Our starting design is a 67-residue minibinder that sits against a DUF2241 domain-containing protein. Its third strand pairs with a target strand, while its first helix lies across a target helix. All the structures and binding effects we will see come from computation, and none has been measured at the bench.

The target: MSHSGESNLDELVKLMNPNLEDEVFVFSKLPLDSKQALDFMVKISDLGVKMLFREREAWTLILPKSMANAEKLEYMFECRQITLNVHSSLDAVGFLAAITTELASKLRIGVNPVSGFYHDHLFVPTGTEEQVIEALRQMSAARGQRDSQSTISKG

The starting design: SRYAVVRVDGLTLFFKDGRLVKIQADGPPSEDSERVKRIFREYLERSMSSPPEDYDRIFEDFLRKLR

Computed backbone of the complex, before any changes:
């Protein structure tokens, strides 16, 4: 069972096809057990909120910068969302680790991964998104070249 | 600890011991989105104003109303 994970990891990296989403996002917070947080939760799709996560101190949320401004929320970490276009259930073993290690070693940037039901997403600092996309595409290309070299050696 | 995941109205809702701990917005709203919002608001109001021993019952009522 775990043997197919290495083969599946190679396929995930090869086929991930990263896509840069249009909007600029930010991280913000809302007070626990508050009417404000409740109102945001009920209108999550209308507000474009991507995630709320309960921490000990507050709700952490990711939402469009334009919406944070409209709602007069304090925020930090202006970022862009990159979607990795592979299905990642059992085949995701080690996938995000490989991605984050590559980005740390090659670009020396940190990213905030969010694992969705269908795909993994990376939230990267605004201004780094083109470098990250290029690095990810190079990772995919390297896997494709390895496969082609293996096929040629049989000839 | 008891965990539950509920998918409704384009949202994935995560619960720990009947208490909401995470929301991800990963799909479009459903056709009955306004009904779902009313049920969800009721759950949030009850959960916020109740002691922990009531969380499981409030959560089960929420699930029942979603059906």
């Amino acid at each position: 069972m775990s043997h197919s994970g290495e083969s599946n990891l190679d396929e995930l990296v090869k086929l991930m096809n990263p896509n840069l989403e249009d909007e600029v996002f930010v991280f913000s917070k809302l007070p626990l057990d508050s009417k404000q947080a409740l109102d945001f939760m009920v209108k999550i799709s209308d507000l474009g909120v991507k995630m709320l996560f309960r921490e000990r101190e507050a709700w952490t949320l990711i939402l469009p910068k334009s919406m944070a401004n409209a709602e007069k929320l304090e925020y930090m970490f202006e970022c862009r969302q990159i979607t990795l276009n592979v299905h990642s259930s059992l085949d995701a073993v080690g996938f995000l680790a490989a991605i984050t290690t590559e980005l740390a070693s090659k670009l020396r940037i940190g990213v905030n991964p969010v694992s969705g039901f269908y795909h993994d997403h990376l939230f990267v600092p605004t201004g780094t998104e083109e470098q990250v996309i290029e690095a990810l595409r190079q990772m995919s290309a390297a896997r494709g070249q390895r496969d082609s070299q293996s096929t040629i050696s049989k000839g | 600890s008891r965990y539950a995941v509920v998918r409704v109205d384009g949202l994935t809702l995560f619960f720990k011991d009947g208490r909401l701990v995470k929301i991800q917005a990963d799909g479009p709203p459903s056709e009955d989105s306004e009904r779902v919002k009313r049920i969800f608001r009721e759950y949030l109001e009850r959960s916020m104003s109740s002691p922990p021993e009531d969380y499981d019952r409030i959560f089960e009522d929420f699930l029942r109303k979603l059906r």

Along the strand, binder V21, I23 and A25 make backbone hydrogen bonds with target R54, L52 and K50. On the helix, binder F40 and L44 rest against target M41, while binder K37 and R41 form salt bridges with target D46 and D39. Each round mutates the reference, meaning the best design so far.

We begin with V21M and A25E, which are predicted to weaken binding. Both strand positions keep their backbone hydrogen bonds. The methionine adds contact with target R54, and the glutamate trades alanine's packing against target K50 for a salt bridge. These look like gains, so the contacts do not explain the loss.

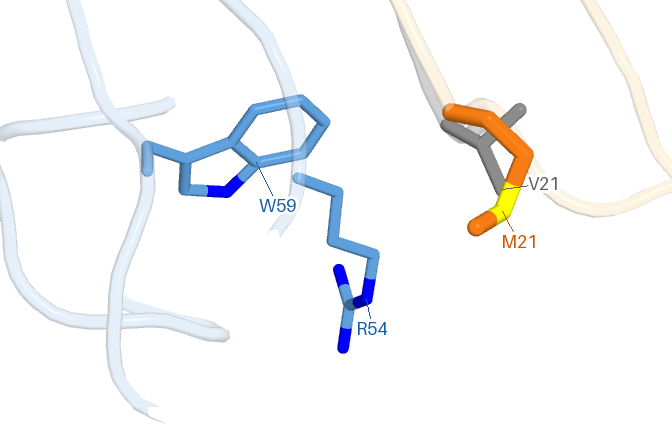
V21M beside target R54 and W59, with the old side chain in gray, the new one in orange and target residues in blue. In every panel, a dashed line is a polar contact in that particular model; some don't hold up in repeat predictions, and the text doesn't count them.

With R19Y and L20Y, computed binding goes down sharply. In the reference, binder R19 lies against target R54 despite their like charges, and binder L20 touches target W59. Two bulky rings may be too much for this end of the strand, but the mutant cannot be placed reliably enough to tell.

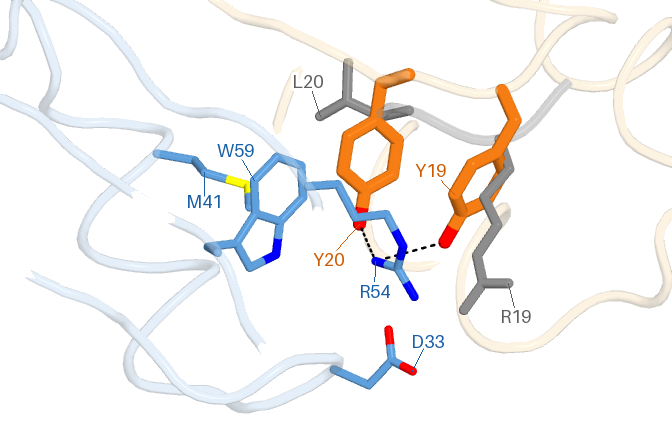
R19Y and L20Y, with target D33, M41, R54 and W59.

K22F with I23V gives a much poorer predicted binder. Phenylalanine meets the same target residues as the lysine did, M51 and F53. Valine, one carbon smaller than isoleucine, keeps target I44 and picks up packing with L52, but no longer reaches M41. That lost hydrophobic contact may contribute.

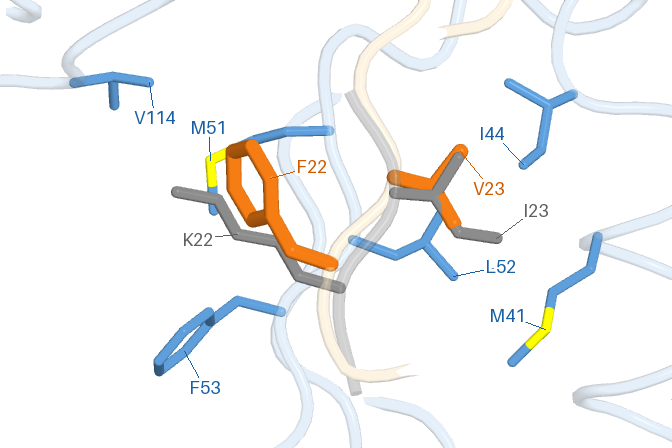
K22F and I23V near target M41, I44, M51, L52 and F53.

On the binder helix, F40A and E45S are predicted to impair binding severely. The original side chains cover target M41 and L38, respectively, and both replacements are much smaller. Stripping away that cover could be costly, though the modelled pose is too uncertain to show it.

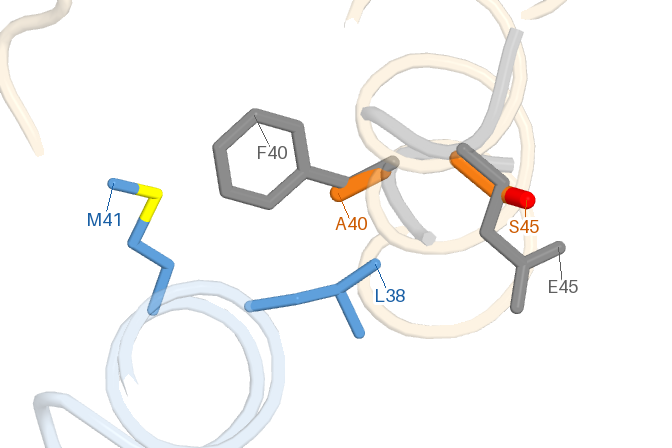
F40A and E45S, with target L38 and M41.

Next come K37R and L44N, and predicted binding is greatly reduced. Arginine preserves the salt bridge to target D46 but loses contact with V42. Asparagine still touches target L38 but leaves M41. Although binder L20 and I23 gain contacts, a polar amide is probably a poor substitute for leucine on this greasy patch.

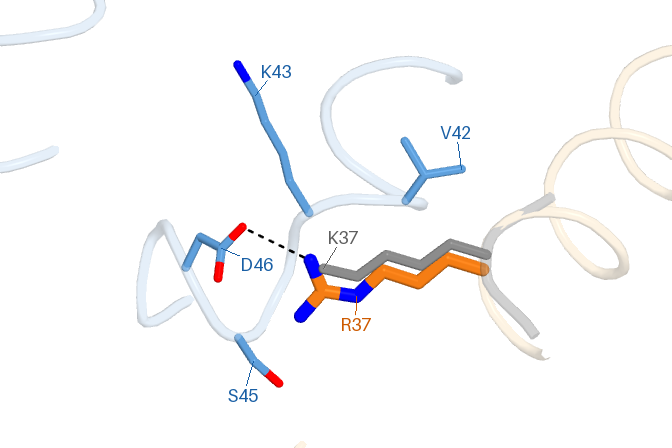
K37R beside target V42, K43, S45 and D46.

L11N and F40M are predicted to strengthen binding. Binder L11, on the second strand, rested on target I44, which the asparagine only grazes. Likewise, methionine at 40 only brushes target M41 and V42. Elsewhere, binder I23 gains packing with target L52, and binder M48 with target L38. Perhaps the new side chains let the strand and helix settle closer, though we cannot credit either alone. Both mutations carry forward into a new reference.

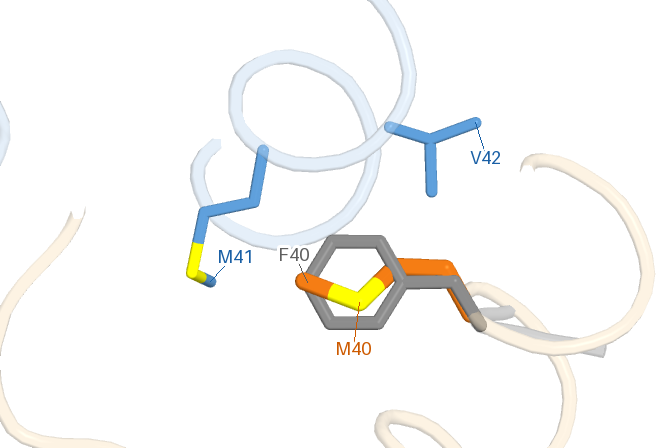
F40M beside target M41 and V42.

Adding V21A and E45Q makes a poorer predicted binder. In this reference, binder V21 lies against target R54 as well as hydrogen bonding to its backbone, and alanine keeps only the hydrogen bond. Glutamine still touches target L38 but drops the negative charge. Either change could matter.

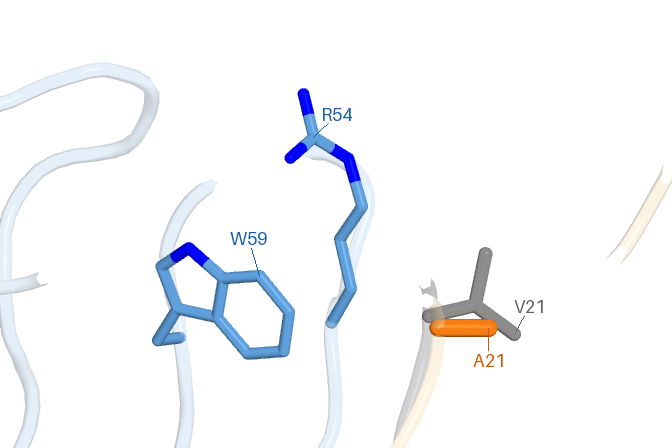
V21A beside target R54 and W59.

Predicted binding is reduced with V21E and K37I. Glutamate forms a salt bridge with target R54, and binder L20 gains a hydrogen bond to that residue. Isoleucine, however, cannot replace lysine's bridge to target D46 and hardly reaches V42. One ion pair is exchanged for another, and the new one apparently does not cover the cost.

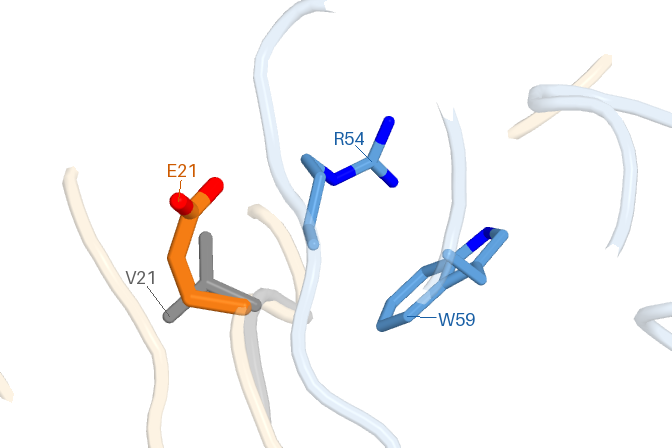
V21E beside target R54 and W59.

Now K22F and K37R come together, and computed binding goes down. Phenylalanine again lies on target M51 and F53, and this time arginine keeps both V42 and the bridge to D46. Binder P29 even gains contact with target S45, so the contacts offer no clear cause. Both mutations fared worse with their earlier partners, hinting that I23V and L44N added to those losses, although the reference has since changed.

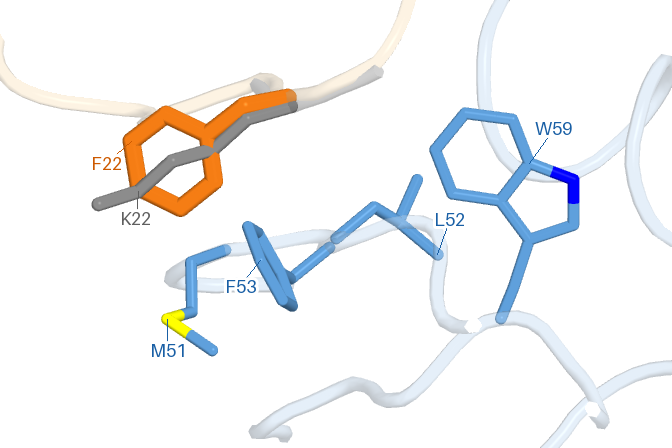
K22F near target M51, L52, F53 and W59.

The pair K22R and E45K is predicted to impair binding. Arginine keeps target F53 but loses M51, while binder R7 gains contact with target Y118. Lysine at 45 still touches target L38, but it reverses the charge on a stretch of helix already near target K35. Lost packing and less suitable charge are both plausible causes.

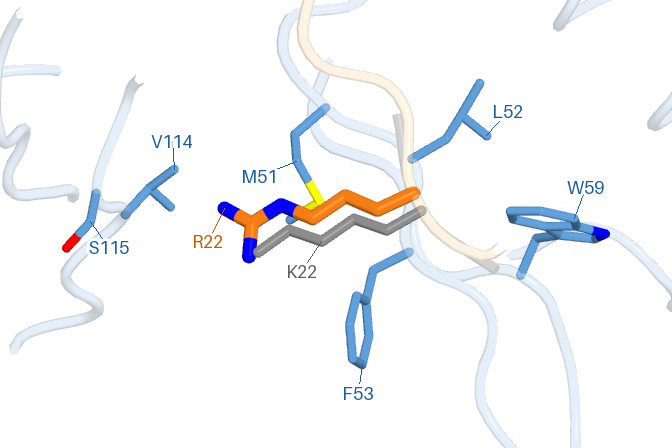
K22R near target M51, F53 and their neighbors.

R41V and E45D are predicted to weaken binding. Binder R41 does two jobs, laying its long chain over target L38 and V42 and pairing its charged tip with D39. Valine keeps only V42. The shorter aspartate scarcely reaches target L38, and binder M48 loses it too. Relieving the like-charge approach between binder R41 and target K35 seems not to repay these losses.

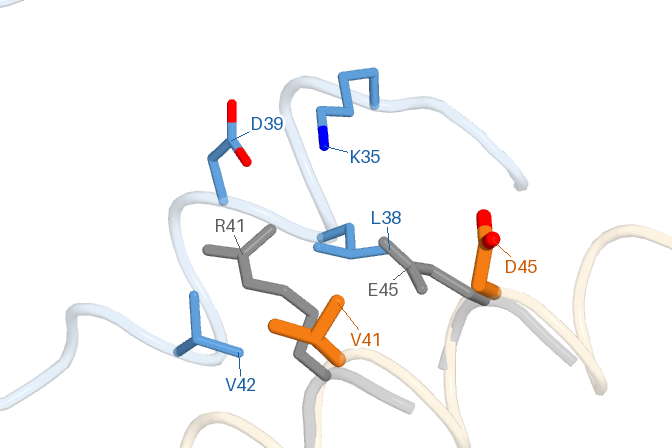
R41V and E45D, with target K35, L38, D39 and V42.

For A25G and R41L, predicted binding is heavily reduced. Leucine keeps target L38 but gives up V42 and, like valine, the bridge to D39. Glycine retains the backbone bond to target K50 but has no side chain to pack there, and its flexibility may loosen the strand. Binder R19 also loses its packing on target R54, and new contacts from binder N11 and P29 apparently do not compensate.

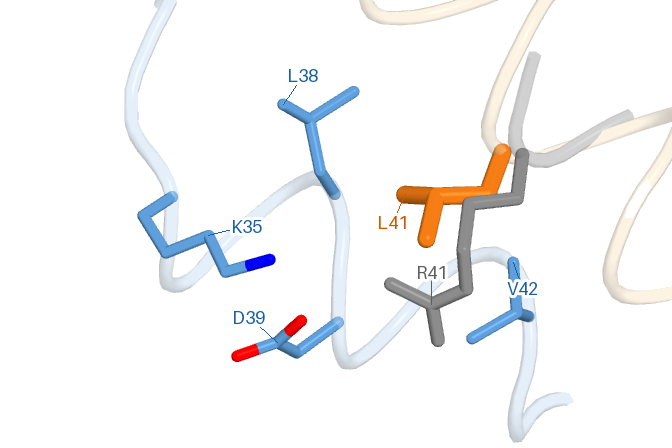
R41L beside target K35, L38, D39 and V42.

N11D and D26V yield a far poorer predicted binder. Position 11 still only grazes target I44, now with a charge. Binder D26, in the loop after the pairing strand, hydrogen bonds to the backbone of target F117. Valine's side chain cannot do that, and makes only glancing contact with target G116 and H121. Binder K22 also slips off target M51, which suggests that the loop may help hold the strand in place.

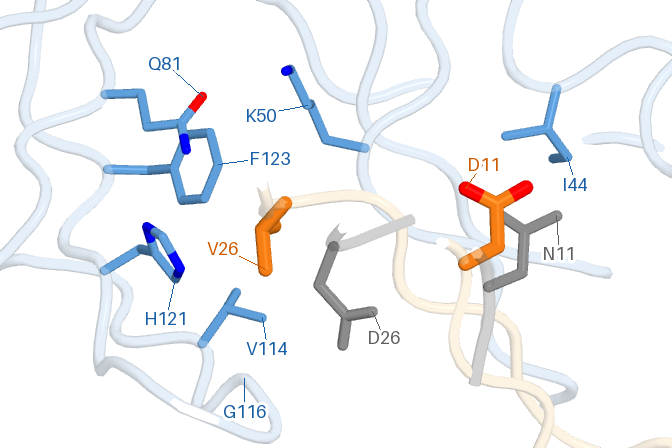
N11D and D26V, with target I44, G116, H121 and nearby residues.

With K37Y and E45F, computed binding drops steeply. The lysine touched target V42 and paired with D46, and the glutamate lay against L38. Aromatic rings remove both charges and add bulk, but with no dependable pose for the mutant, any structural explanation is tentative.

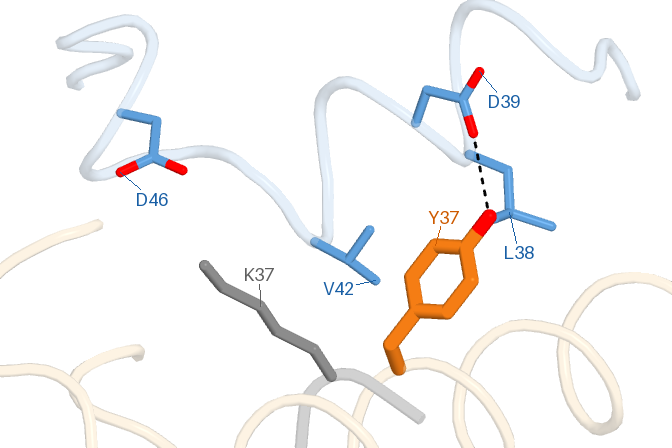
K37Y near target L38, D39, V42 and D46.

With F14R and Q24I, predicted binding is improved. Binder position 14, on the second strand, has no lasting target contact before or after. At 24, glutamine's hydrogen bond to the backbone of target S115 gives way to isoleucine packing against target M51 and V114. A branched hydrophobic side chain suits both a strand and that nonpolar surface, so this is the likelier source of the gain, though an indirect effect of F14R remains possible. Both mutations join the reference.

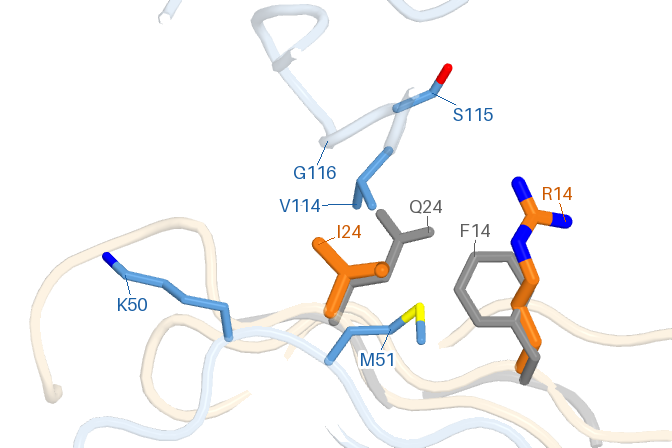
F14R and Q24I, with target K50, M51, V114, S115 and G116.

T12V and L44M are predicted to weaken binding greatly. Binder position 12 skims target F117 with either side chain, and methionine touches target L38 and M41 just as leucine did. The contacts do not account for so large a loss. Leucine's branched shape may fit better, or the threonine may matter to the binder's own fold.

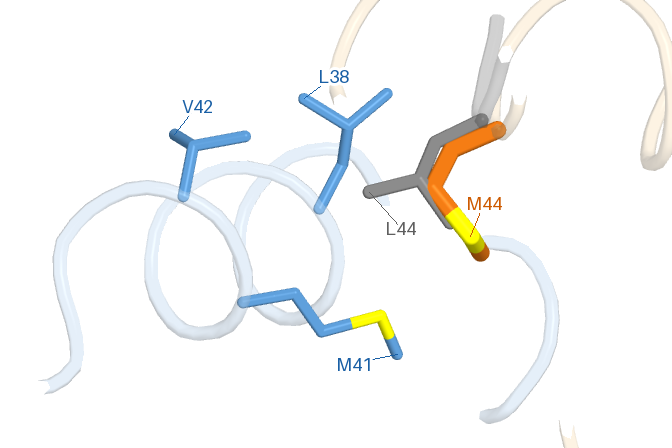
L44M beside target L38, M41 and V42.

The best design overall therefore carries L11N, F14R, Q24I and F40M. It is a better predicted binder than the starting design, and its interface is modelled with confidence.

Its sequence: SRYAVVRVDGNTLRFKDGRLVKIIADGPPSEDSERVKRIMREYLERSMSSPPEDYDRIFEDFLRKLR

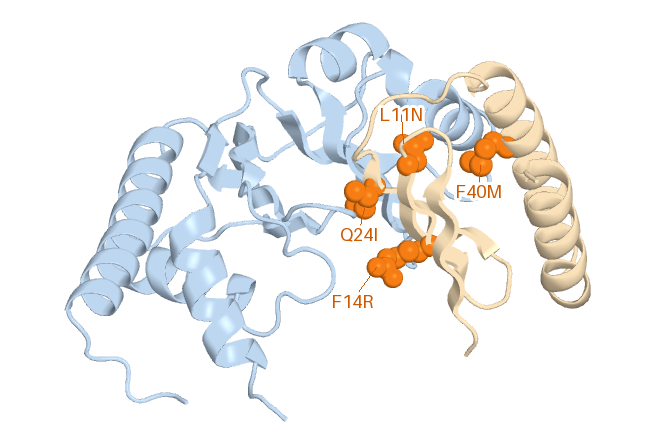
The final complex, with the target in pale blue, the binder in pale orange and side chains that differ from the start as orange spheres.

So what does this target want? Mutations always came in pairs, so conclusions about single positions are inferences. The predictions favor a strand that pairs with target K50, L52 and R54 through binder V21, I23 and A25. Isoleucine at 23 covers target M41, I44 and L52, and isoleucine at 24 covers M51 and V114. Lysine at 22 lies over target M51 and F53, and aspartate at 26 holds the backbone of target F117.

On the binder helix, the predictions favor long, positive side chains that both pack and form salt bridges, with K37 facing target D46 and R41 facing D39. They also favor leucine at 44, glutamate at 45 and methionine at 48 around target L38. Asparagine at 11 and methionine at 40 do well together despite their light contact.

The changes to avoid, on these predictions, are shrinking the side chains that cover target L38 and M41 to stubs, removing the helix's salt bridges or the loop's hydrogen bond, and placing paired aromatic rings at binder 19 and 20 or at 37 and 45. Designs with new salt bridges along the strand also fell short, so an extra contact alone is no guarantee of better predicted binding.